# Substitutions in a minibinder against a DUF4432 family protein

The target was a DUF4432 family protein from Verrucomicrobiota.

Target sequence: MERIHGAASYVLKSDLVEVAVTGDGGHLGPVTFRLGDRVVSPYALAPWLPDEVDQDLPVLLKNLRGDFLCLPFGPQEGGQPHGETANFPWEVLEQTGDTLLLHLDAGDIGACVKKSITIKPGHTALYIDHRIKGLEGDFNYGNHPILDLSGVNGRVTVSPFRWASVYPPYFSDPKDGASQALRRNATFSDLKHVPLQNGQTTDLTHYPARAGNDDLVMMVSAPATAEQPFAWSAVVFDGYVWLQLKNPADFPATLFWLSNGGRSAAPWNSRHTGRLGVEEVCSHFCDGVDVSRQDLLKEHGIPTTRHFSKDEKVSLRIIQGVAAVPEGFGAVAEIIPAGEGRITITGEHGASVDVEVDWQFVI

Starting binder: MDLEELLEDMEEALDKAHELYKKNKKYLDIYVAVFRNYYPLIGIAAKGDKDEEEIEKLEELEEFLEEMSEELKKLFAEQ

Computed backbone of the complex, before any changes:
Amino acid sequence: MERIHGAASYVLKSDLVEVAVTGDGGHLGPVTFRLGDRVVSPYALAPWLPDEVDQDLPVLLKNLRGDFLCLPFGPQEGGQPHGETANFPWEVLEQTGDTLLLHLDAGDIGACVKKSITIKPGHTALYIDHRIKGLEGDFNYGNHPILDLSGVNGRVTVSPFRWASVYPPYFSDPKDGASQALRRNATFSDLKHVPLQNGQTTDLTHYPARAGNDDLVMMVSAPATAEQPFAWSAVVFDGYVWLQLKNPADFPATLFWLSNGGRSAAPWNSRHTGRLGVEEVCSHFCDGVDVSRQDLLKEHGIPTTRHFSKDEKVSLRIIQGVAAVPEGFGAVAEIIPAGEGRITITGEHGASVDVEVDWQFVI
Amino acid sequence: MDLEELLEDMEEALDKAHELYKKNKKYLDIYVAVFRNYYPLIGIAAKGDKDEEEIEKLEELEEFLEEMSEELKKLFAEQ
Repeated sequence: MERIHGAASYVLKSDLVEVAVTGDGGHLGPVTFRLGDRVVSPYALAPWLPDEVDQDLPVLLKNLRGDFLCLPFGPQEGGQPHGETANFPWEVLEQTGDTLLLHLDAGDIGACVKKSITIKPGHTALYIDHRIKGLEGDFNYGNHPILDLSGVNGRVTVSPFRWASVYPPYFSDPKDGASQALRRNATFSDLKHVPLQNGQTTDLTHYPARAGNDDLVMMVSAPATAEQPFAWSAVVFDGYVWLQLKNPADFPATLFWLSNGGRSAAPWNSRHTGRLGVEEVCSHFCDGVDVSRQDLLKEHGIPTTRHFSKDEKVSLRIIQGVAAVPEGFGAVAEIIPAGEGRITITGEHGASVDVEVDWQFVI
Repeated sequence: MDLEELLEDMEEALDKAHELYKKNKKYLDIYVAVFRNYYPLIGIAAKGDKDEEEIEKLEELEEFLEEMSEELKKLFAEQ
């Protein structure tokens, strides 16, 4: 393992992708992609090193970076926030030239978890497969990528969603030394018109924005169809797009954590800015597994847990990747299959790019 | 009760129940109970004209809120 941003990490590298994965918590970060002559690194690193903060903090917060598995998702009484999967050591079972296979026993829930990360030659993508075995009961979960858009005029969109809401209680309560901009519990159908606390609306498709605030929203993906077999999230940076593909049956919702300096308490110290969580979840917002088991959104047909059987192996798959886009591309409007192993990404102004990616992996 | 006033009071109940739950998970049932009444209220508030069933539901929500507000007062006094 190499020490990278203060944490011991395993490194997997291809001709086009390099990914570091922390031993403690299994956090992917940094991740770099080669796009022609350019190398890009869209994944966030915390603005602190692990040894610079209170050592009593969970490993999740000390190591905070990029993407990690949350199982269960959210805070837990007497346990690790986002689960042992985001906090405890992962060990290497196998590393090849294009695959890193890690393993963790999540003793608190009785699960054996494998994290498989594949980087295919010639692809600017990560193929992430979490294999869960031995788990019994109803659990929430998610993948938690965090992007760094500092100094970028980013454009943010998702595939069609059928329900969306700002987190109903305070996500960033002023009594806790925090601040949020969005009107809590506001439902919306359009990312361009999301209610603010002041009664006006804001356009979430532009980020960073609303400086000094941290907000959380949930968007429930439309069901898959033959023409749109996966759901997606997309963030346009300068000259390239970051994308995430999922099966909406495995991850019914996307959370945006709009982290732009709204947390004044340590370790945040108002320094966690310009960052965007693009979290693919099966969960009732960030309220944890016990609330998620209450099925509070069932009248909308929105599952907030998945049932696991002890004898069943469950595979949860996500693709994350990048592609170059021309100037003036704007926000992503559509991502659809272009045959096997290929997708077409179309911008809001009509330009398109084709990308080599095995989208069938998430189906 | 005025719909806007009911919304404000229910939001206050949600904030209080959330504060208790964040401190101690034994308050799960109180937090969940507020959600189970808040979501229907938000749905009704989004509509212009209300039918007879929705008016009946609002009366039930007012009763819930009165009882829950008293319970929250007691729980906060114990803090």

Nothing was measured at the bench; all structures and effects on binding were computed predictions.

## The binder's first and second helices

The first variant carried H18→L/L28→V/F35→I/Y39→L. In the starting parent, H18 hydrogen-bonded to target Y167 and L28 lay against target D290 and V291, while F35 and Y39 both met target P168 and H284. This binder was predicted to underperform the parent by far. It could not be placed reliably on the target, perhaps because the smaller aliphatic side chains gave up both ring packing and hydrogen bonds.

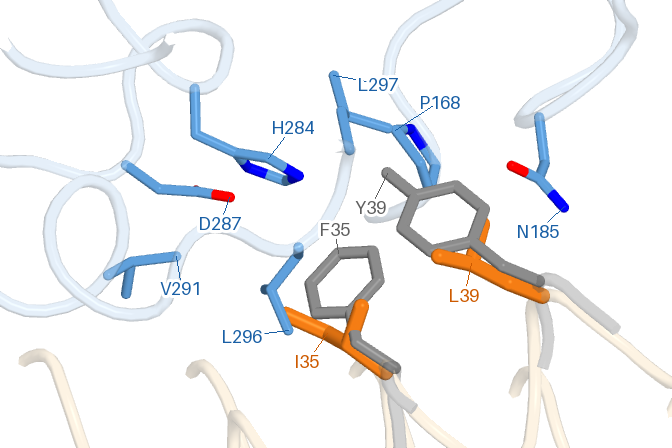
Y39→L and F35→I near target P168, H284 and L296, with old side chains gray, new ones orange and target residues blue. Each close-up shows one of several predicted models, with close polar atoms joined by dashes; the description keeps to bonds found in a majority of the models.

Next came D15→Y/H18→Y/K22→N/Y31→I. D15 had formed a salt bridge with target R184, K22 had grazed target D176, and H18 and Y31 had hydrogen-bonded to target Y167 and D287, respectively. Following these substitutions, predicted binding was greatly reduced. No dependable complex emerged, and the loss could not be assigned to any one position.

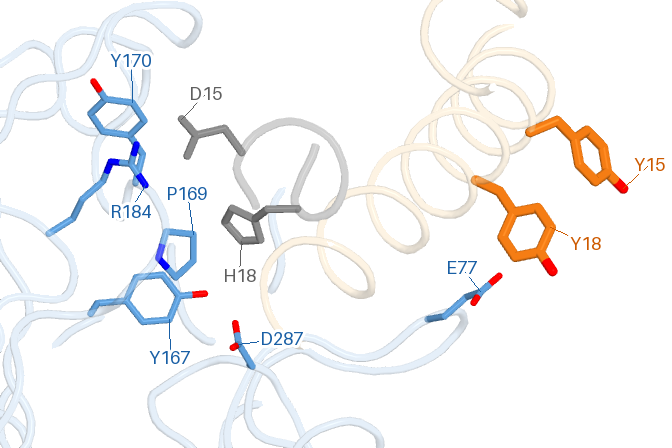
H18→Y and D15→Y, laid onto the parent's pose, near target Y167, Y170 and R184.

E11→Q/Y31→E replaced a glutamate paired with target R183 and R184, and the tyrosine resting on target D287 and V291. Predicted affinity was flagged as sharply down. The binding mode was uncertain, but a carboxylate at binder position 31 would plausibly be repelled by target D287.

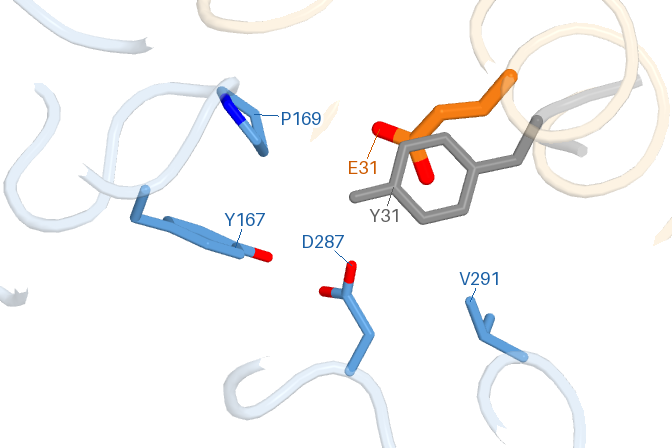
Y31→E, superimposed on the parent's pose, beside target D287 and V291.

In F35→Y/Y38→T/E70→P, the old F35 had touched target P168, H284 and L296, Y38 had met target P168 and N185, and E70 had made no lasting contact. The variant was predicted to bind less well than the parent. Y35 kept its packing and added a hydrogen bond to target H284, whereas T38 fell out of contact. Proline may also have disrupted the binder's third helix.

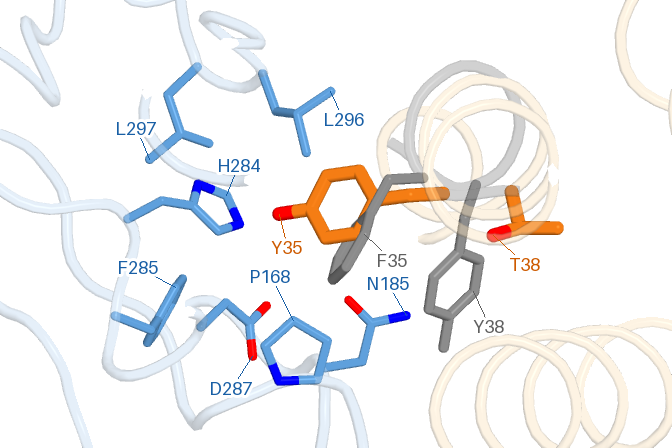
F35→Y and Y38→T near target P168, N185 and H284.

## The binder's connecting loop and nearby helical turns

K25→A/L28→F/Y31→I/V32→I altered the loop lysine, which had a backbone hydrogen bond with target E77, and residues covering target D287, D290, V291 and Q294. After these changes, computed binding was much weaker. There was no trustworthy pose to inspect, though isoleucine could not have supplied the hydrogen bond from Y31 to target D287.

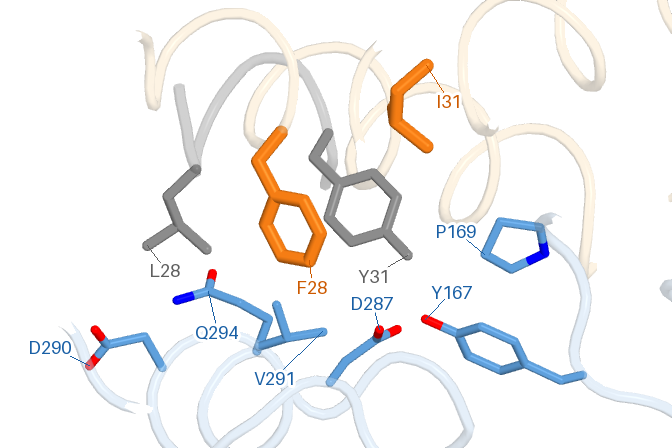
Y31→I and L28→F, overlaid on the parent's pose, near target D287, D290 and V291.

L14→V/K25→T/Y31→H changed the leucine lying on target P168 and P169, along with the binder's partners for target E77 and D287. Predicted affinity registered far down, again without a reliable placement. Every variant lacking Y31 had fared similarly, suggesting that its ring and hydroxyl mattered, although it was never substituted alone. The starting design remained the parent.

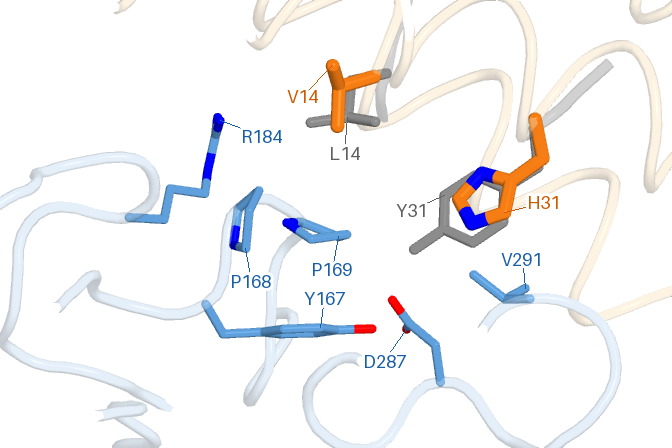
Y31→H and L14→V near target P168, P169 and D287.

## Around target P168, N185 and H284

E11→Q/Y38→V removed the charge that paired with target R183 and R184, and the tyrosine that hydrogen-bonded to target N185. This binder was predicted to outbind the parent and became the new parent. Q11 hydrogen-bonded to target N185 and the backbone of target P168, while V38 made no persistent contact and L14 lost its packing. The glutamine amide can donate hydrogen bonds where glutamate cannot, which may have helped, but neither substitution was isolated. The result also pointed to Y31→E as the likelier liability in the earlier pairing with E11→Q.

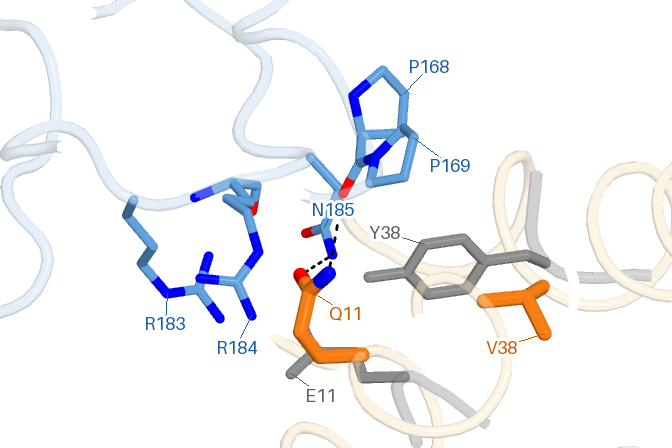
E11→Q and Y38→V near target P168, R184 and N185.

F35→Y/R36→K/E54→D was made on that background. F35 had sat among target P168, H284, L296 and L297, R36 had touched target L296 and the backbone of target Q294, and E54 had no stable partner on the target. Following these substitutions, predicted binding was enhanced, and all were carried forward. Y35 hydrogen-bonded to target H284 and D287, while K36 only brushed target L296. Elsewhere, L14 regained its packing and K22 paired with target D173. Tyrosine seemed to suit this partly polar site, so its earlier setback may have come from the accompanying substitutions.

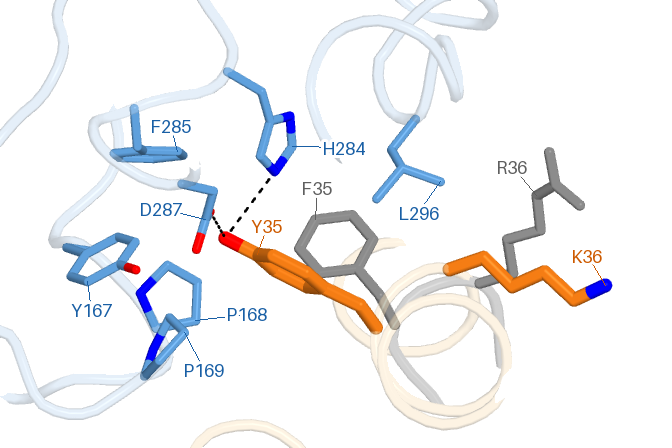
F35→Y and R36→K near target H284, D287 and L296.

## Charged contacts and neighbouring hydrophobic patches

In E19→R/L28→H/K36→R, the old E19 had formed a salt bridge with target K175, L28 had covered target D290 and V291, and K36 had skimmed target L296. Predicted affinity was flagged as down. R19 paired with target D173 and R36 hydrogen-bonded to target Q294, but H28 no longer reached target V291. K22 also lost its salt bridge, and Y35 its hydrogen bond to target D287. These losses apparently outweighed the new polar contacts.

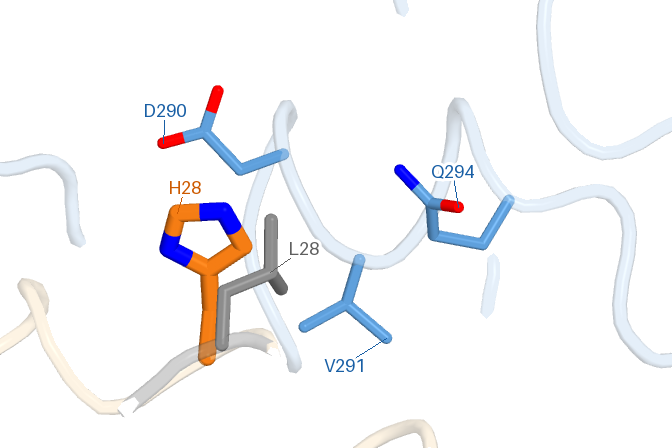
L28→H beside target D290, V291 and Q294.

E19→D/Y39→S shortened the partner of target K175 and removed a ring spanning target W163, S165, P168, T187 and L297. The resulting binder was predicted to underperform the parent. D19 lost the salt bridge and sat near the like-charged target D173, while S39 offered only a hydrogen bond to target E299. Both charge repulsion and lost aromatic packing probably contributed.

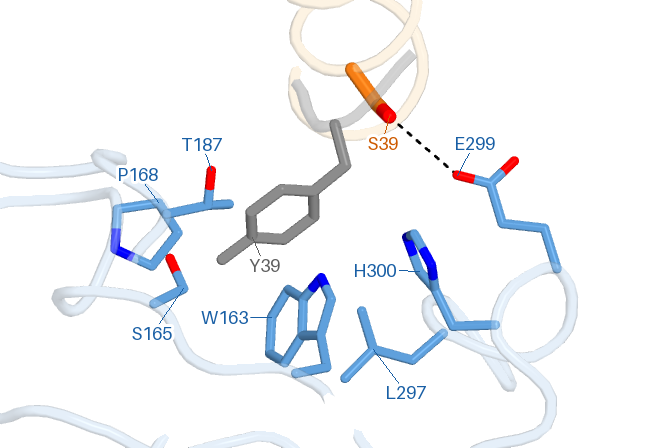
Y39→S near target W163, P168, L297 and E299.

L14→V/D15→T changed the leucine on target P168 and P169 and the aspartate that touched target Y170 and paired with target R184. Following this pair, modelled binding was greatly reduced. Yet both new residues kept their packing partners, and T15 replaced the salt bridge with a hydrogen bond. Q11, K22 and K25 lost polar contacts while others formed, so the contacts did not clearly explain the size of the drop. Adjacent β-branched residues may have strained the first helix.

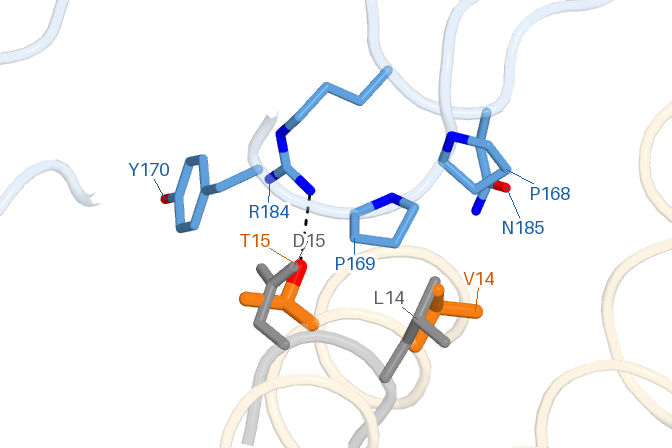
D15→T and L14→V near target P168, P169, Y170 and R184.

## The flanks at target E77 and N185

In M1→V/K25→H/I42→N/F76→Q, K25 had engaged target E77 and I42 had leaned on target N185, while binder M1 and F76 had no sustained target contact. Predicted affinity registered up, and this variant became the parent. H25 kept the backbone hydrogen bond and lay against both Q76 and E77 of the target. N42 hydrogen-bonded to target N185, Y39 did so to target H284, and K22 switched to target D176. Broader loop packing and an amide facing an amide were plausible reasons, though their shares could not be separated.

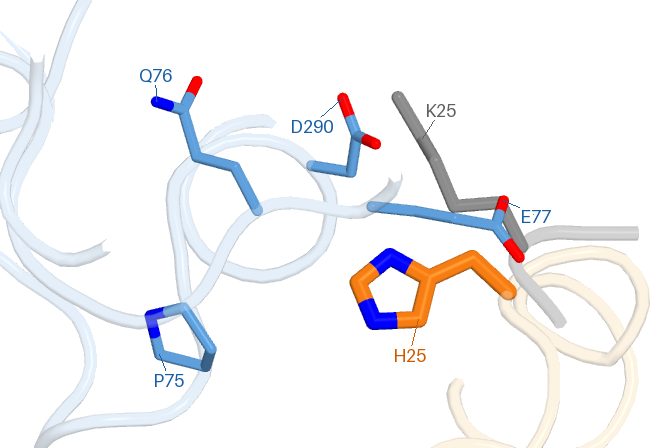
K25→H beside target P75, Q76 and E77.

Q11→N/Y39→W shortened the glutamine reaching the backbone of target P168 and enlarged the tyrosine bonded to target H284. This binder was expected to bind more weakly than the parent. N11 still touched target R184 but lost the backbone hydrogen bond. W39 packed broadly, including against target F285, without hydrogen-bonding to target H284, and K22 lost its salt bridge. Reach and polar geometry seemed to matter more than ring size.

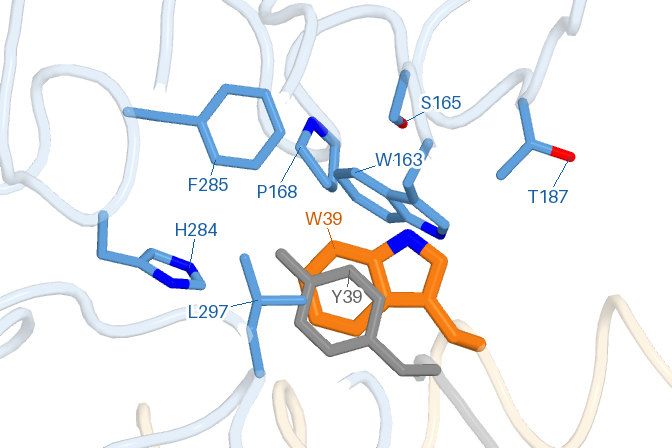
Y39→W among target W163, P168, H284 and F285.

D15→A/K36→Y/N42→Q replaced the aspartate paired with target R184, the lysine just reaching target L296 and the asparagine bonded to target N185. Following these substitutions, predicted binding was essentially unaltered, and the parent was retained. A15 kept only its packing against target Y170, Y36 settled onto target L296, and Q42 hydrogen-bonded to target S165 and N185. The gains may have been offset by the missing salt bridge and by hydrogen bonds lost at Q11 and H18.

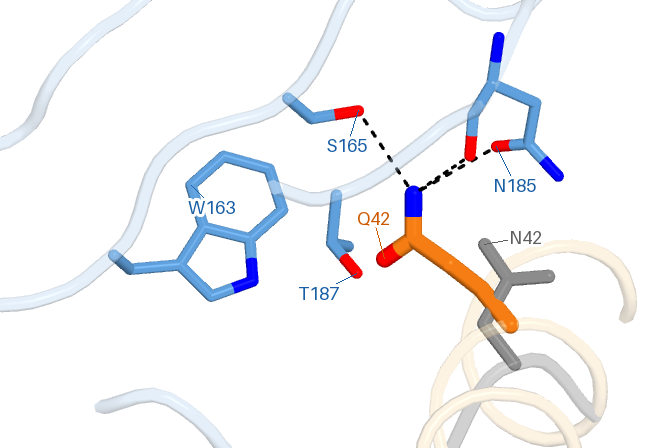
N42→Q near target S165, N185 and T187.

## The whole interface

The best design carried M1→V/E11→Q/K25→H/F35→Y/R36→K/Y38→V/I42→N/E54→D/F76→Q. It was predicted to bind far better than the starting design, with a confidently modelled interface.

Final binder: VDLEELLEDMQEALDKAHELYKKNHKYLDIYVAVYKNVYPLNGIAAKGDKDEEDIEKLEELEEFLEEMSEELKKLQAEQ

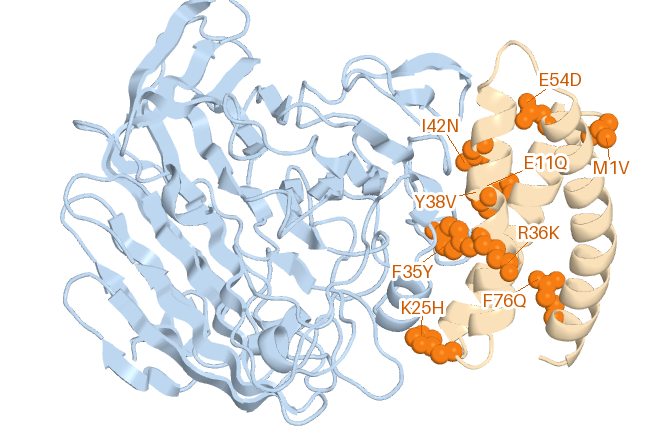
The final complex, with the target pale blue, the binder pale orange and side chains that differ from the start as orange spheres.

The predictions favored tyrosines at binder positions 31, 35 and 39, combining packing around target P168, V291 and L296 with hydrogen bonds to target D287 and H284. Around them, they favored leucines at 14 and 28 for hydrophobic contact, histidines at 18 and 25 facing target Y167 and E77, and amides at 11 and 42, with glutamine's reach at 11. Binder E19 and K22 complemented target K175 and D176. The salt bridge from binder D15 appeared replaceable when other contacts were gained, and binder position 38 did not need a ring.

Because substitutions always came in groups, the cautions remained inferences. The predictions disfavored replacing binder Y31, especially with an acid, exchanging Y39 for a smaller side chain or tryptophan, shortening E19 or reversing its charge, placing β-branched residues at both 14 and 15, and putting proline inside a helix.